Biochemist: A phenylalanine juts from a helix of our target, a YlxR domain-containing protein from Dethiosulfovibrio.

The target sequence is: MVVPKKKSKNPRMCLVCRRHDVPANFIRVVRRPDGTVVVDDSGRVNGRGAYLCPSSRCVQTAFRQKRLDKALKVRVPEDVYLRLLERVKGLEDSDDA

The starting minibinder, of 93 residues, is: SIKSYYKLFFEFMRERVFSKKAKELMRQVYFTEDDKERAELIKELREEIKKSKIKGKERRRKLKMLEELRKLKGDKLRELRRMILYAILDANQ

The predicted pose of the binder on its target:
């Protein structure tokens, strides 16, 4: 870590709450070159990306206001939004607590 | 109307007689984009309903509604999906 004040040269910003952080702390949603939209767990899927905090609030707002559709300039299938909602619900219901 | 398919979805998900597999098939039947894949998933879900303890008029109703759902496409299917997503949001508050 050579530049402590800057953890990443290209931090990402949550599409909803505008929090800045390293890409690994977000859910990445990608519009592939062929126009399909997927949730990208690897960070390596080719295409335009948008980022969301892994929180129910940010995902719900993104769904209600079509934030992903606007950011990716494509209609995002409802299956993608369903998967996002299911994902953040699981994260908030940790059994370790 | 699409309202009846909306009600069918949540009714099915609440019913304890259906396996985890059957409930996942139900999600896939409603949310899979490709119509050919949806048709195959509907066939599989019909078999799960036939194996279940649901009998008689209720079984026939569910099977009939799934056949009608197979024909639902385009904007109406998207509207149905969004209604379900909104209901999921409201239930999680």
């Amino acid at each position: 870590m050579v530049v402590p004040k800057k953890k990443s040269k290209n931090p990402r910003m949550c599409l909803v709450c505008r929090r800045h952080d390293v890409p690994a702390n977000f859910i990445r949603v990608v519009r592939r070159p062929d126009g399909t939209v997927v949730v990208d767990d690897s960070g390596r899927v080719n295409g335009r990306g948008a980022y969301l905090c892994p929180s129910s609030r940010c995902v719900q707002t993104a769904f209600r206001q079509k934030r992903l559709d606007k950011a990716l300039k494509v209609r995002v299938p409802e299956d993608v939004y369903l998967r996002l909602l299911e994902r953040v619900k699981g994260l908030e219901d940790s059994d370790d607590a | 109307s699409i309202k009846s398919y909306y009600k069918l979805f949540f009714e099915f998900m609440r019913e304890r007689v259906f396996s985890k597999k059957a409930k996942e098939l139900m999600r896939q039947v409603y949310f899979t984009e490709d119509d050919k894949e949806r048709a195959e998933l509907i066939k599989e879900l019909r078999e799960e309903i036939k194996k279940s303890k649901i009998k008689g008029k209720e079984r026939r109703r569910k099977l009939k509604m799934l056949e009608e759902l197979r024909k639902l496409k385009g904007d109406k299917l998207r509207e149905l999906r969004r209604m379900i997503l909104y209901a999921i949001l409201d239930a999680n508050q």

How do they meet?

Structural biologist: The binder's fifth helix lies against that residue, target Phe63, and nearby leucines, while its second helix reaches target Glu78, Asp79, Leu82 and Glu86. All structures and binding changes here are computed, not measured.

Biochemist: What comes of giving the binder tyrosine in place of both Arg78 and Leu85?

Structural biologist: Arg78 rests against target Arg75, and binder Leu85 nestles among target Phe63, Glu78, Tyr81, Leu82 and Leu85. Predicted affinity decreases sharply, leaving no reliable placement. Tyrosine may be too bulky for the leucine's niche, though neither replacement is isolated.

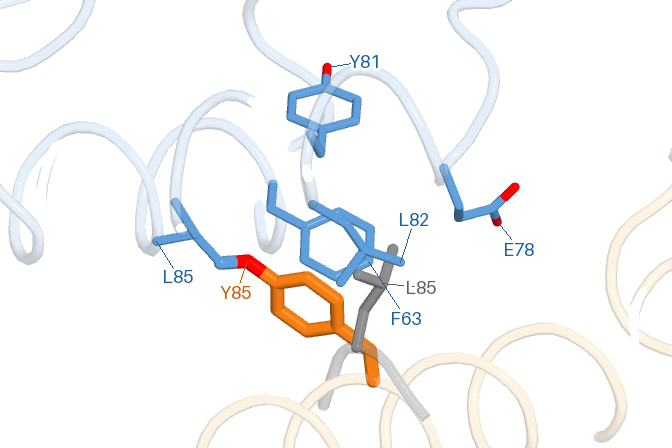
Tyrosine (orange) in place of binder Leu85 (gray), with target Phe63, Tyr81, Leu82 and Leu85 (blue). Only one of the repeated predictions is pictured each time, with dashes for its possible hydrogen bonds; the description keeps to bonds found in a majority of the models.

Biochemist: And glycine in place of Glu33, with phenylalanine in place of Tyr86?

Structural biologist: Glu33 touches target Pro77, and Tyr86 target Phe63. The pair is predicted to be harmful, and the docking becomes uncertain. Glycine might loosen the binder's loop.

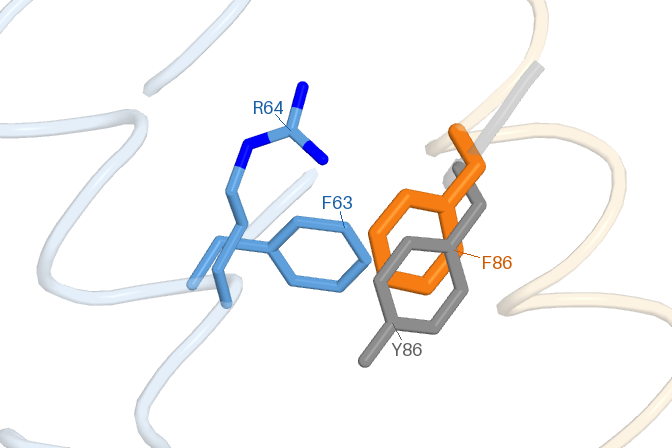
Phenylalanine in place of Tyr86, with target Phe63 and Arg64.

Biochemist: What about phenylalanine in place of Tyr6, asparagine in place of Glu24 and lysine in place of Glu40?

Structural biologist: None of the originals holds a steady target contact. This variant is predicted to be harmless, without gain, so the start remains the running best. The binder shifts, but these positions still find no partner.

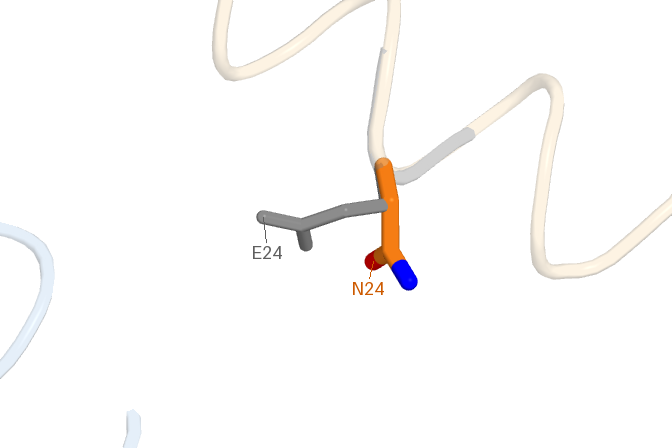
Asparagine in place of Glu24, with the old binder overlaid on the new pose.

Biochemist: Leucine in place of Glu33, with methionine in place of Arg78?

Structural biologist: Each original sits near a like charge, target Glu78 and Arg75 respectively. The variant is predicted to be very harmful, with no dependable pose. Removing apparent repulsion with greasy side chains may not suit this polar edge.

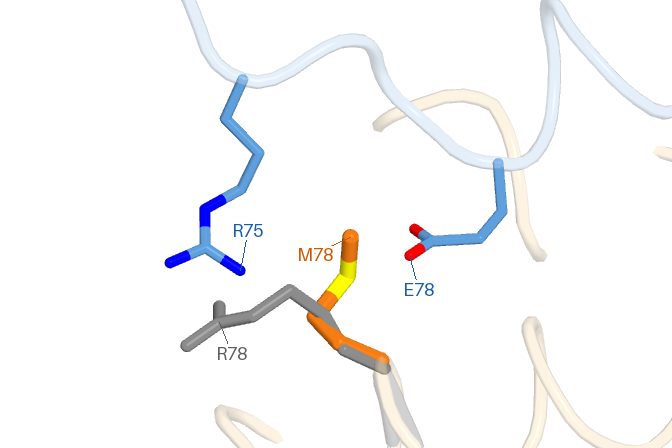
Methionine in place of Arg78, overlaid on the earlier pose beside target Arg75 and Glu78.

Biochemist: How about lysine in place of Arg78, phenylalanine in place of Arg82 and tyrosine in place of Leu89?

Structural biologist: Arg78 meets target Arg75, Arg82 target Phe63 and Glu78, and Leu89 target Gln60 and Leu85. Predicted affinity decreases steeply, and no convincing complex forms. The added rings could crowd this helix face.

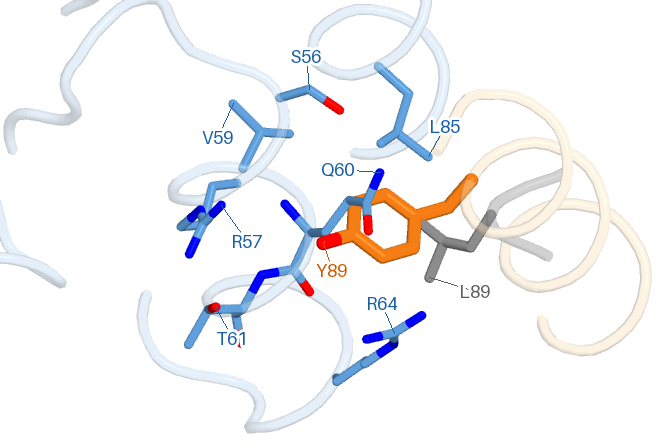
Tyrosine in place of Leu89, overlaid on the earlier pose near target Val59, Gln60 and Leu85.

Biochemist: Histidine in place of Glu33, with methionine in place of Arg82?

Structural biologist: Glu33 leans on target Pro77, and Arg82 on target Phe63 and Glu78. Predicted affinity decreases. Histidine only grazes the target, while methionine keeps target Phe63 but loses Glu78, an acid that probably prefers arginine.

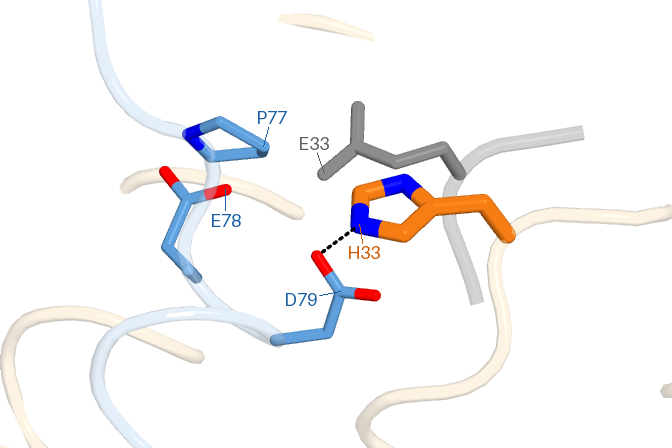
Histidine in place of Glu33, with target Pro77, Glu78 and Asp79.

Biochemist: What of arginine in place of Glu24, glutamate in place of Tyr86 and asparagine in place of Gln93?

Structural biologist: Glu24 has no steady partner, Tyr86 touches target Phe63, and Gln93 brushes target Gln60. The set is predicted to be helpful and becomes the running best. Binder Glu86 keeps the contact with target Phe63 and forms a salt bridge to target Arg64. That charge pairing is the likeliest cause, since the other replacements hardly engage.

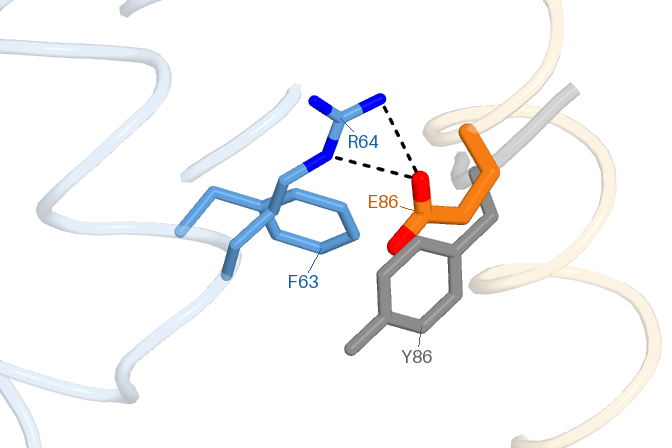
Glutamate in place of Tyr86, with target Phe63 and Arg64.

Biochemist: From there, methionine in place of Ile88 and phenylalanine in place of Leu89?

Structural biologist: Ile88 touches target Lys89, and Leu89 target Gln60, Phe63, Arg64 and Leu85. Predicted affinity increases greatly, and both are carried forward. Met88 covers target Leu82 and Leu85, while Phe89 settles among target Val59, Gln60, Phe63 and Leu85. Both make backbone hydrogen bonds to target Lys89. Together they seem to fill the hydrophobic patch better.

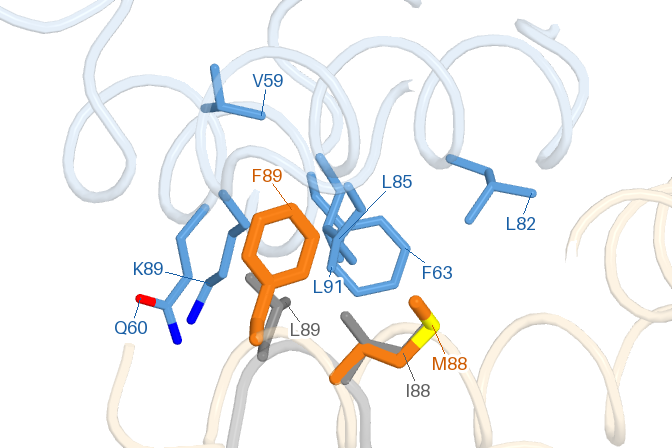
Methionine in place of Ile88 and phenylalanine in place of Leu89, with target Val59, Phe63, Leu82, Leu85 and Lys89.

Biochemist: Glutamate in place of Lys20, arginine in place of Phe31 and glutamine in place of Glu33?

Structural biologist: Lys20 skims target Asp93, Phe31 lies across target Glu78, Asp79 and Leu82, and Glu33 meets target Pro77. This is predicted to be very harmful, with no trustworthy arrangement. Despite the nearby acids, arginine may be a poor substitute for the ring's packing.

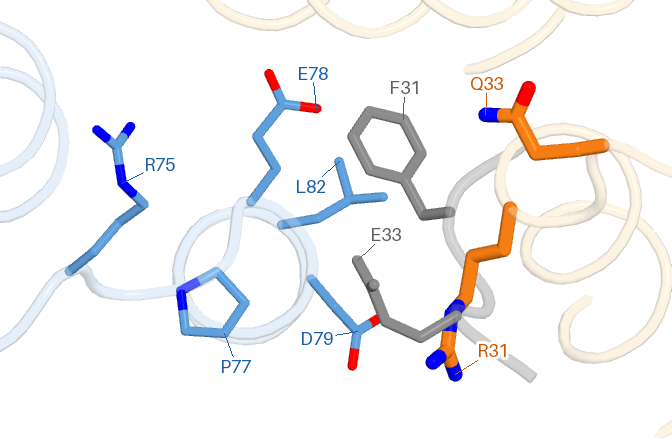
Arginine in place of Phe31 and glutamine in place of Glu33, with target Pro77, Glu78, Asp79 and Leu82.

Biochemist: And glutamine in place of Arg78, tyrosine in place of Phe89 and glutamate in place of Asn93?

Structural biologist: Arg78 is near target Arg75, Phe89 occupies the hydrophobic patch, and Asn93 brushes target Lys89. Predicted affinity decreases markedly. Tyrosine hydrogen-bonds to the backbone of target Tyr81, but binder Glu86 loses its bridge to target Arg64, and Met88 its bond to target Lys89. Accommodating the hydroxyl may displace the helix.

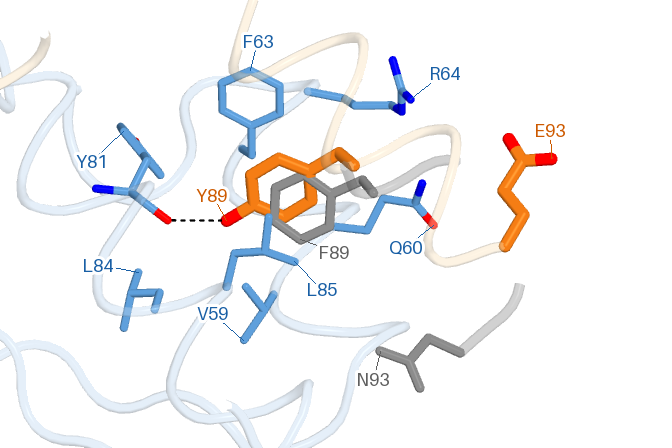
Tyrosine in place of Phe89 and glutamate in place of Asn93, with target Gln60, Phe63, Arg64 and Tyr81.

Biochemist: Serine in place of Arg27, with lysine in place of Met88?

Structural biologist: Arg27 pairs with target Glu86, and Met88 covers target Leu82 and Leu85. The combination is predicted to be very harmful. Serine loses the salt bridge, and lysine retains the leucine contacts without the backbone bond. Setting a charge against leucines probably adds to the cost.

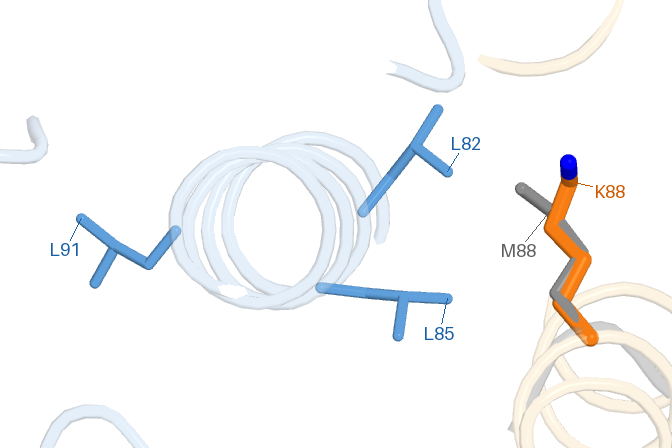
Lysine in place of Met88, with target Leu82, Leu85 and Leu91.

Biochemist: What about valine in place of Arg24 and lysine in place of Arg78?

Structural biologist: In the running best, Arg24 bridges to target Asp96, and Arg78 neighbors target Arg75. Predicted affinity decreases. Valine has no steady contact, lysine presses against that positive neighbor, and binder Met88 loses its backbone bond. Any of these might contribute.

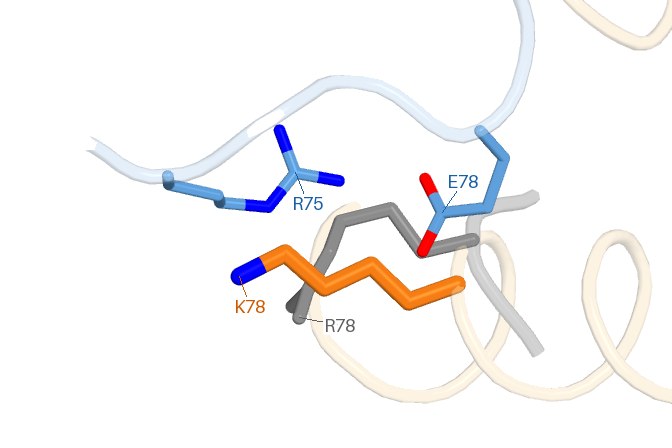
Lysine in place of Arg78, with target Arg75 and Glu78.

Biochemist: Tyrosine in place of Phe31, with methionine in place of Phe89?

Structural biologist: Phe31 sits by target Leu82, and Phe89 by target Val59 and Phe63. Predicted affinity decreases greatly, and the binder finds no clear position. Flexible methionine may fill the patch less well than a flat ring, or the new hydroxyl may interfere.

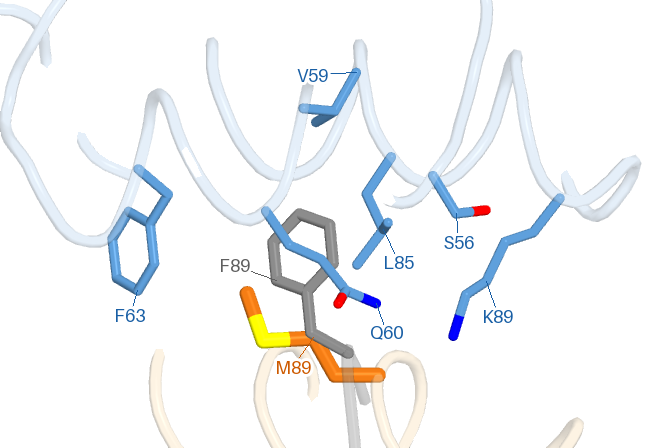
Methionine in place of Phe89, with target Val59, Gln60, Phe63 and Leu85.

Biochemist: How about tyrosine in place of Lys20, tryptophan in place of Phe89 and glutamate in place of Asp90?

Structural biologist: Lys20 grazes target Asp93, Phe89 fills the patch, and Asp90 bridges to target Arg64. This variant is predicted to be very harmful. Tyrosine bonds to target Asp93 and tryptophan reaches further, to target Ser56 and Val88, but the bridge and binder Met88's backbone bond disappear. Broader contact apparently need not mean better fit.

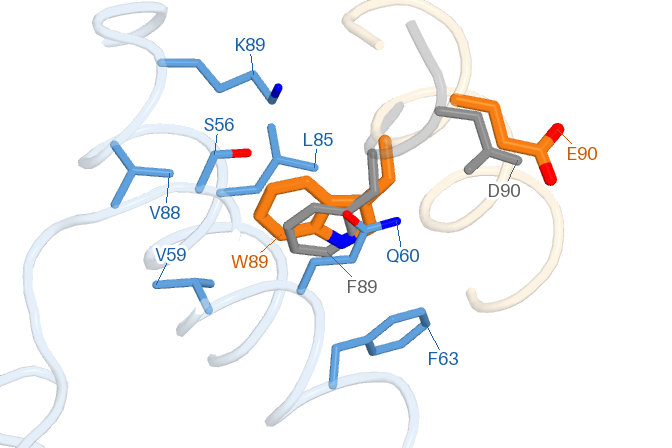
Tryptophan in place of Phe89 and glutamate in place of Asp90, with target Ser56, Phe63 and Val88.

Biochemist: Isoleucine in place of Phe89, with arginine in place of Ala91?

Structural biologist: Phe89 reaches target Val59 within the patch, and Ala91's backbone bonds to target Lys89. Predicted affinity decreases. Isoleucine misses that valine, arginine has no steady partner, and binder Met88 slips off target Leu85. The shorter, branched side chain may underfill the site.

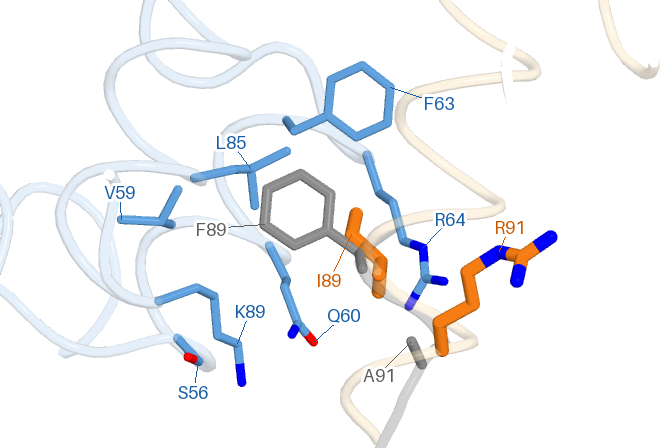
Isoleucine in place of Phe89 and arginine in place of Ala91, with target Val59, Phe63 and Lys89.

Biochemist: And tyrosine in place of both Phe31 and Phe89?

Structural biologist: Their rings rest on target Leu82 and Phe63 respectively, among others. The pair is predicted to be very harmful, yielding no credible pose. Burying hydroxyls could be costly, though either position might be responsible.

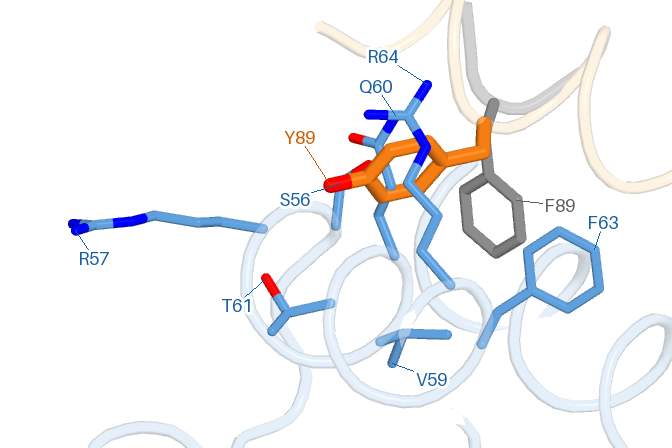
Tyrosine in place of Phe89, overlaid on the earlier pose near target Val59, Gln60 and Phe63.

Biochemist: Histidine in place of both Arg78 and Leu85, plus glutamine in place of Asp90?

Structural biologist: Arg78 lies near target Arg75, binder Leu85 against target Phe63, Tyr81 and Leu82, and Asp90 pairs with target Arg64. Predicted affinity decreases sharply, and the placement is unresolved. A polar ring in the leucine's niche and the missing negative charge are plausible causes.

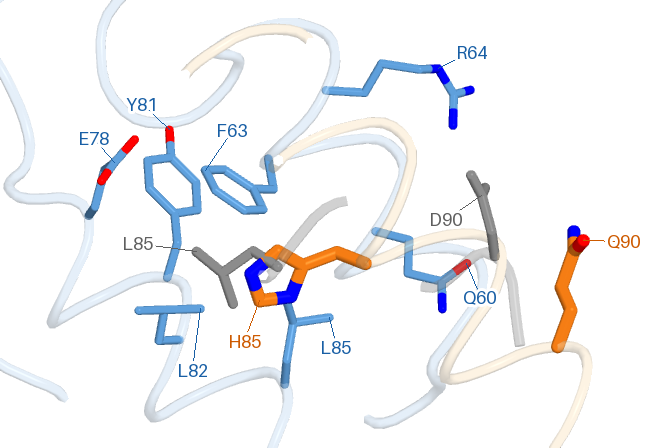
Histidine in place of binder Leu85 and glutamine in place of Asp90, with target Phe63, Arg64, Tyr81 and Leu82.

Biochemist: Valine in place of Glu48, with methionine in place of Ala91?

Structural biologist: Glu48 lacks a steady target contact, and Ala91 bonds through its backbone to target Lys89. Predicted affinity increases, making this the running best. Methionine keeps that bond and valine stays unengaged, while binder Arg24's bridge and Met88's backbone bond vanish. The contacts don't explain the gain.

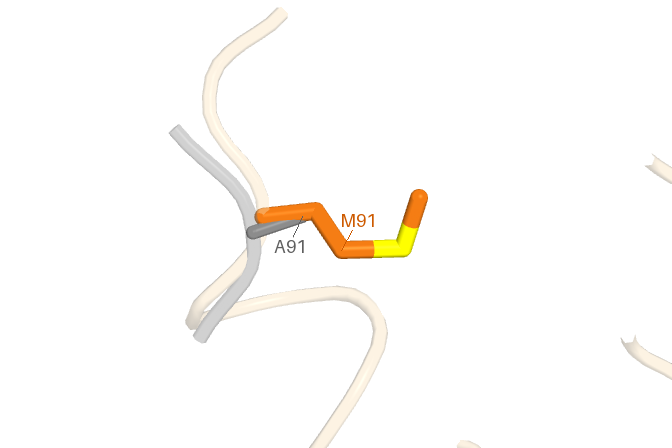
Methionine in place of Ala91, with no target residue close enough to draw.

Biochemist: What about glutamine in place of both Glu33 and Arg81?

Structural biologist: Glu33 touches target Pro77 and now bridges to target Arg75, while Arg81 leans on target Glu78. The variant is predicted to be harmless but no better, so it is not kept. The bridge goes, yet both glutamines preserve the packing, suggesting these charges are dispensable together.

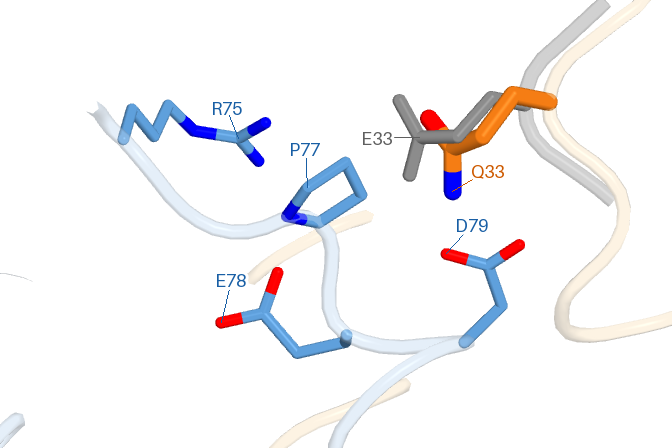
Glutamine in place of Glu33, with target Arg75, Pro77 and Glu78.

Biochemist: Which design comes out best overall?

Structural biologist: The one carrying Arg24, Val48, Glu86, Met88, Phe89, Met91 and Asn93, with predicted affinity far above the start. Its sequence is: SIKSYYKLFFEFMRERVFSKKAKRLMRQVYFTEDDKERAELIKELREVIKKSKIKGKERRRKLKMLEELRKLKGDKLRELRRMILEAMFDMNN

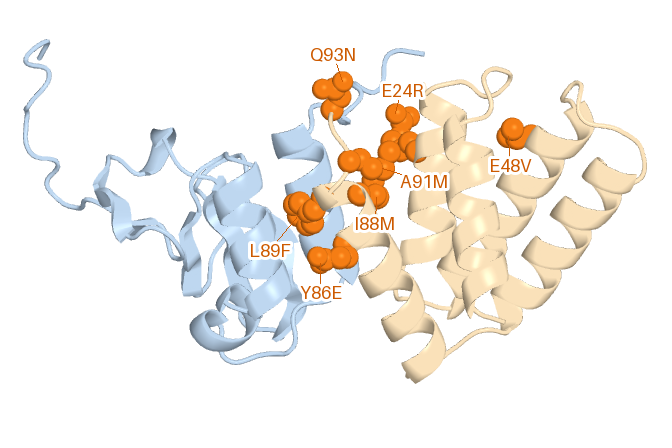
The final complex, with the target pale blue, the binder pale orange and the changed side chains as orange spheres.

Biochemist: So what does this target want from a binder?

Structural biologist: The predictions favor a closely fitted hydrophobic center, with binder Phe31, Leu85, Met88 and Phe89 spread over target Val59, Phe63, Tyr81, Leu82 and Leu85. Around it they favor complementary charges: acids at binder positions 86 and 90 for target Arg64, and arginines at 27 and 82 for target Glu86 and Glu78 respectively. The binder's backbone at 89 and 91 bonds to target Lys89, and glutamine appears tolerated at binder positions 33 and 81.

Because the replacements come in groups, individual preferences remain inferences. Still, the predictions argue against hydroxyls or charges in the hydrophobic center, rings at binder position 85, larger or smaller substitutes for Phe89, and giving up the arginines at 27 and 82. They also favor keeping binder Arg78 despite its positive neighbor, since every variant replacing it has lower predicted affinity.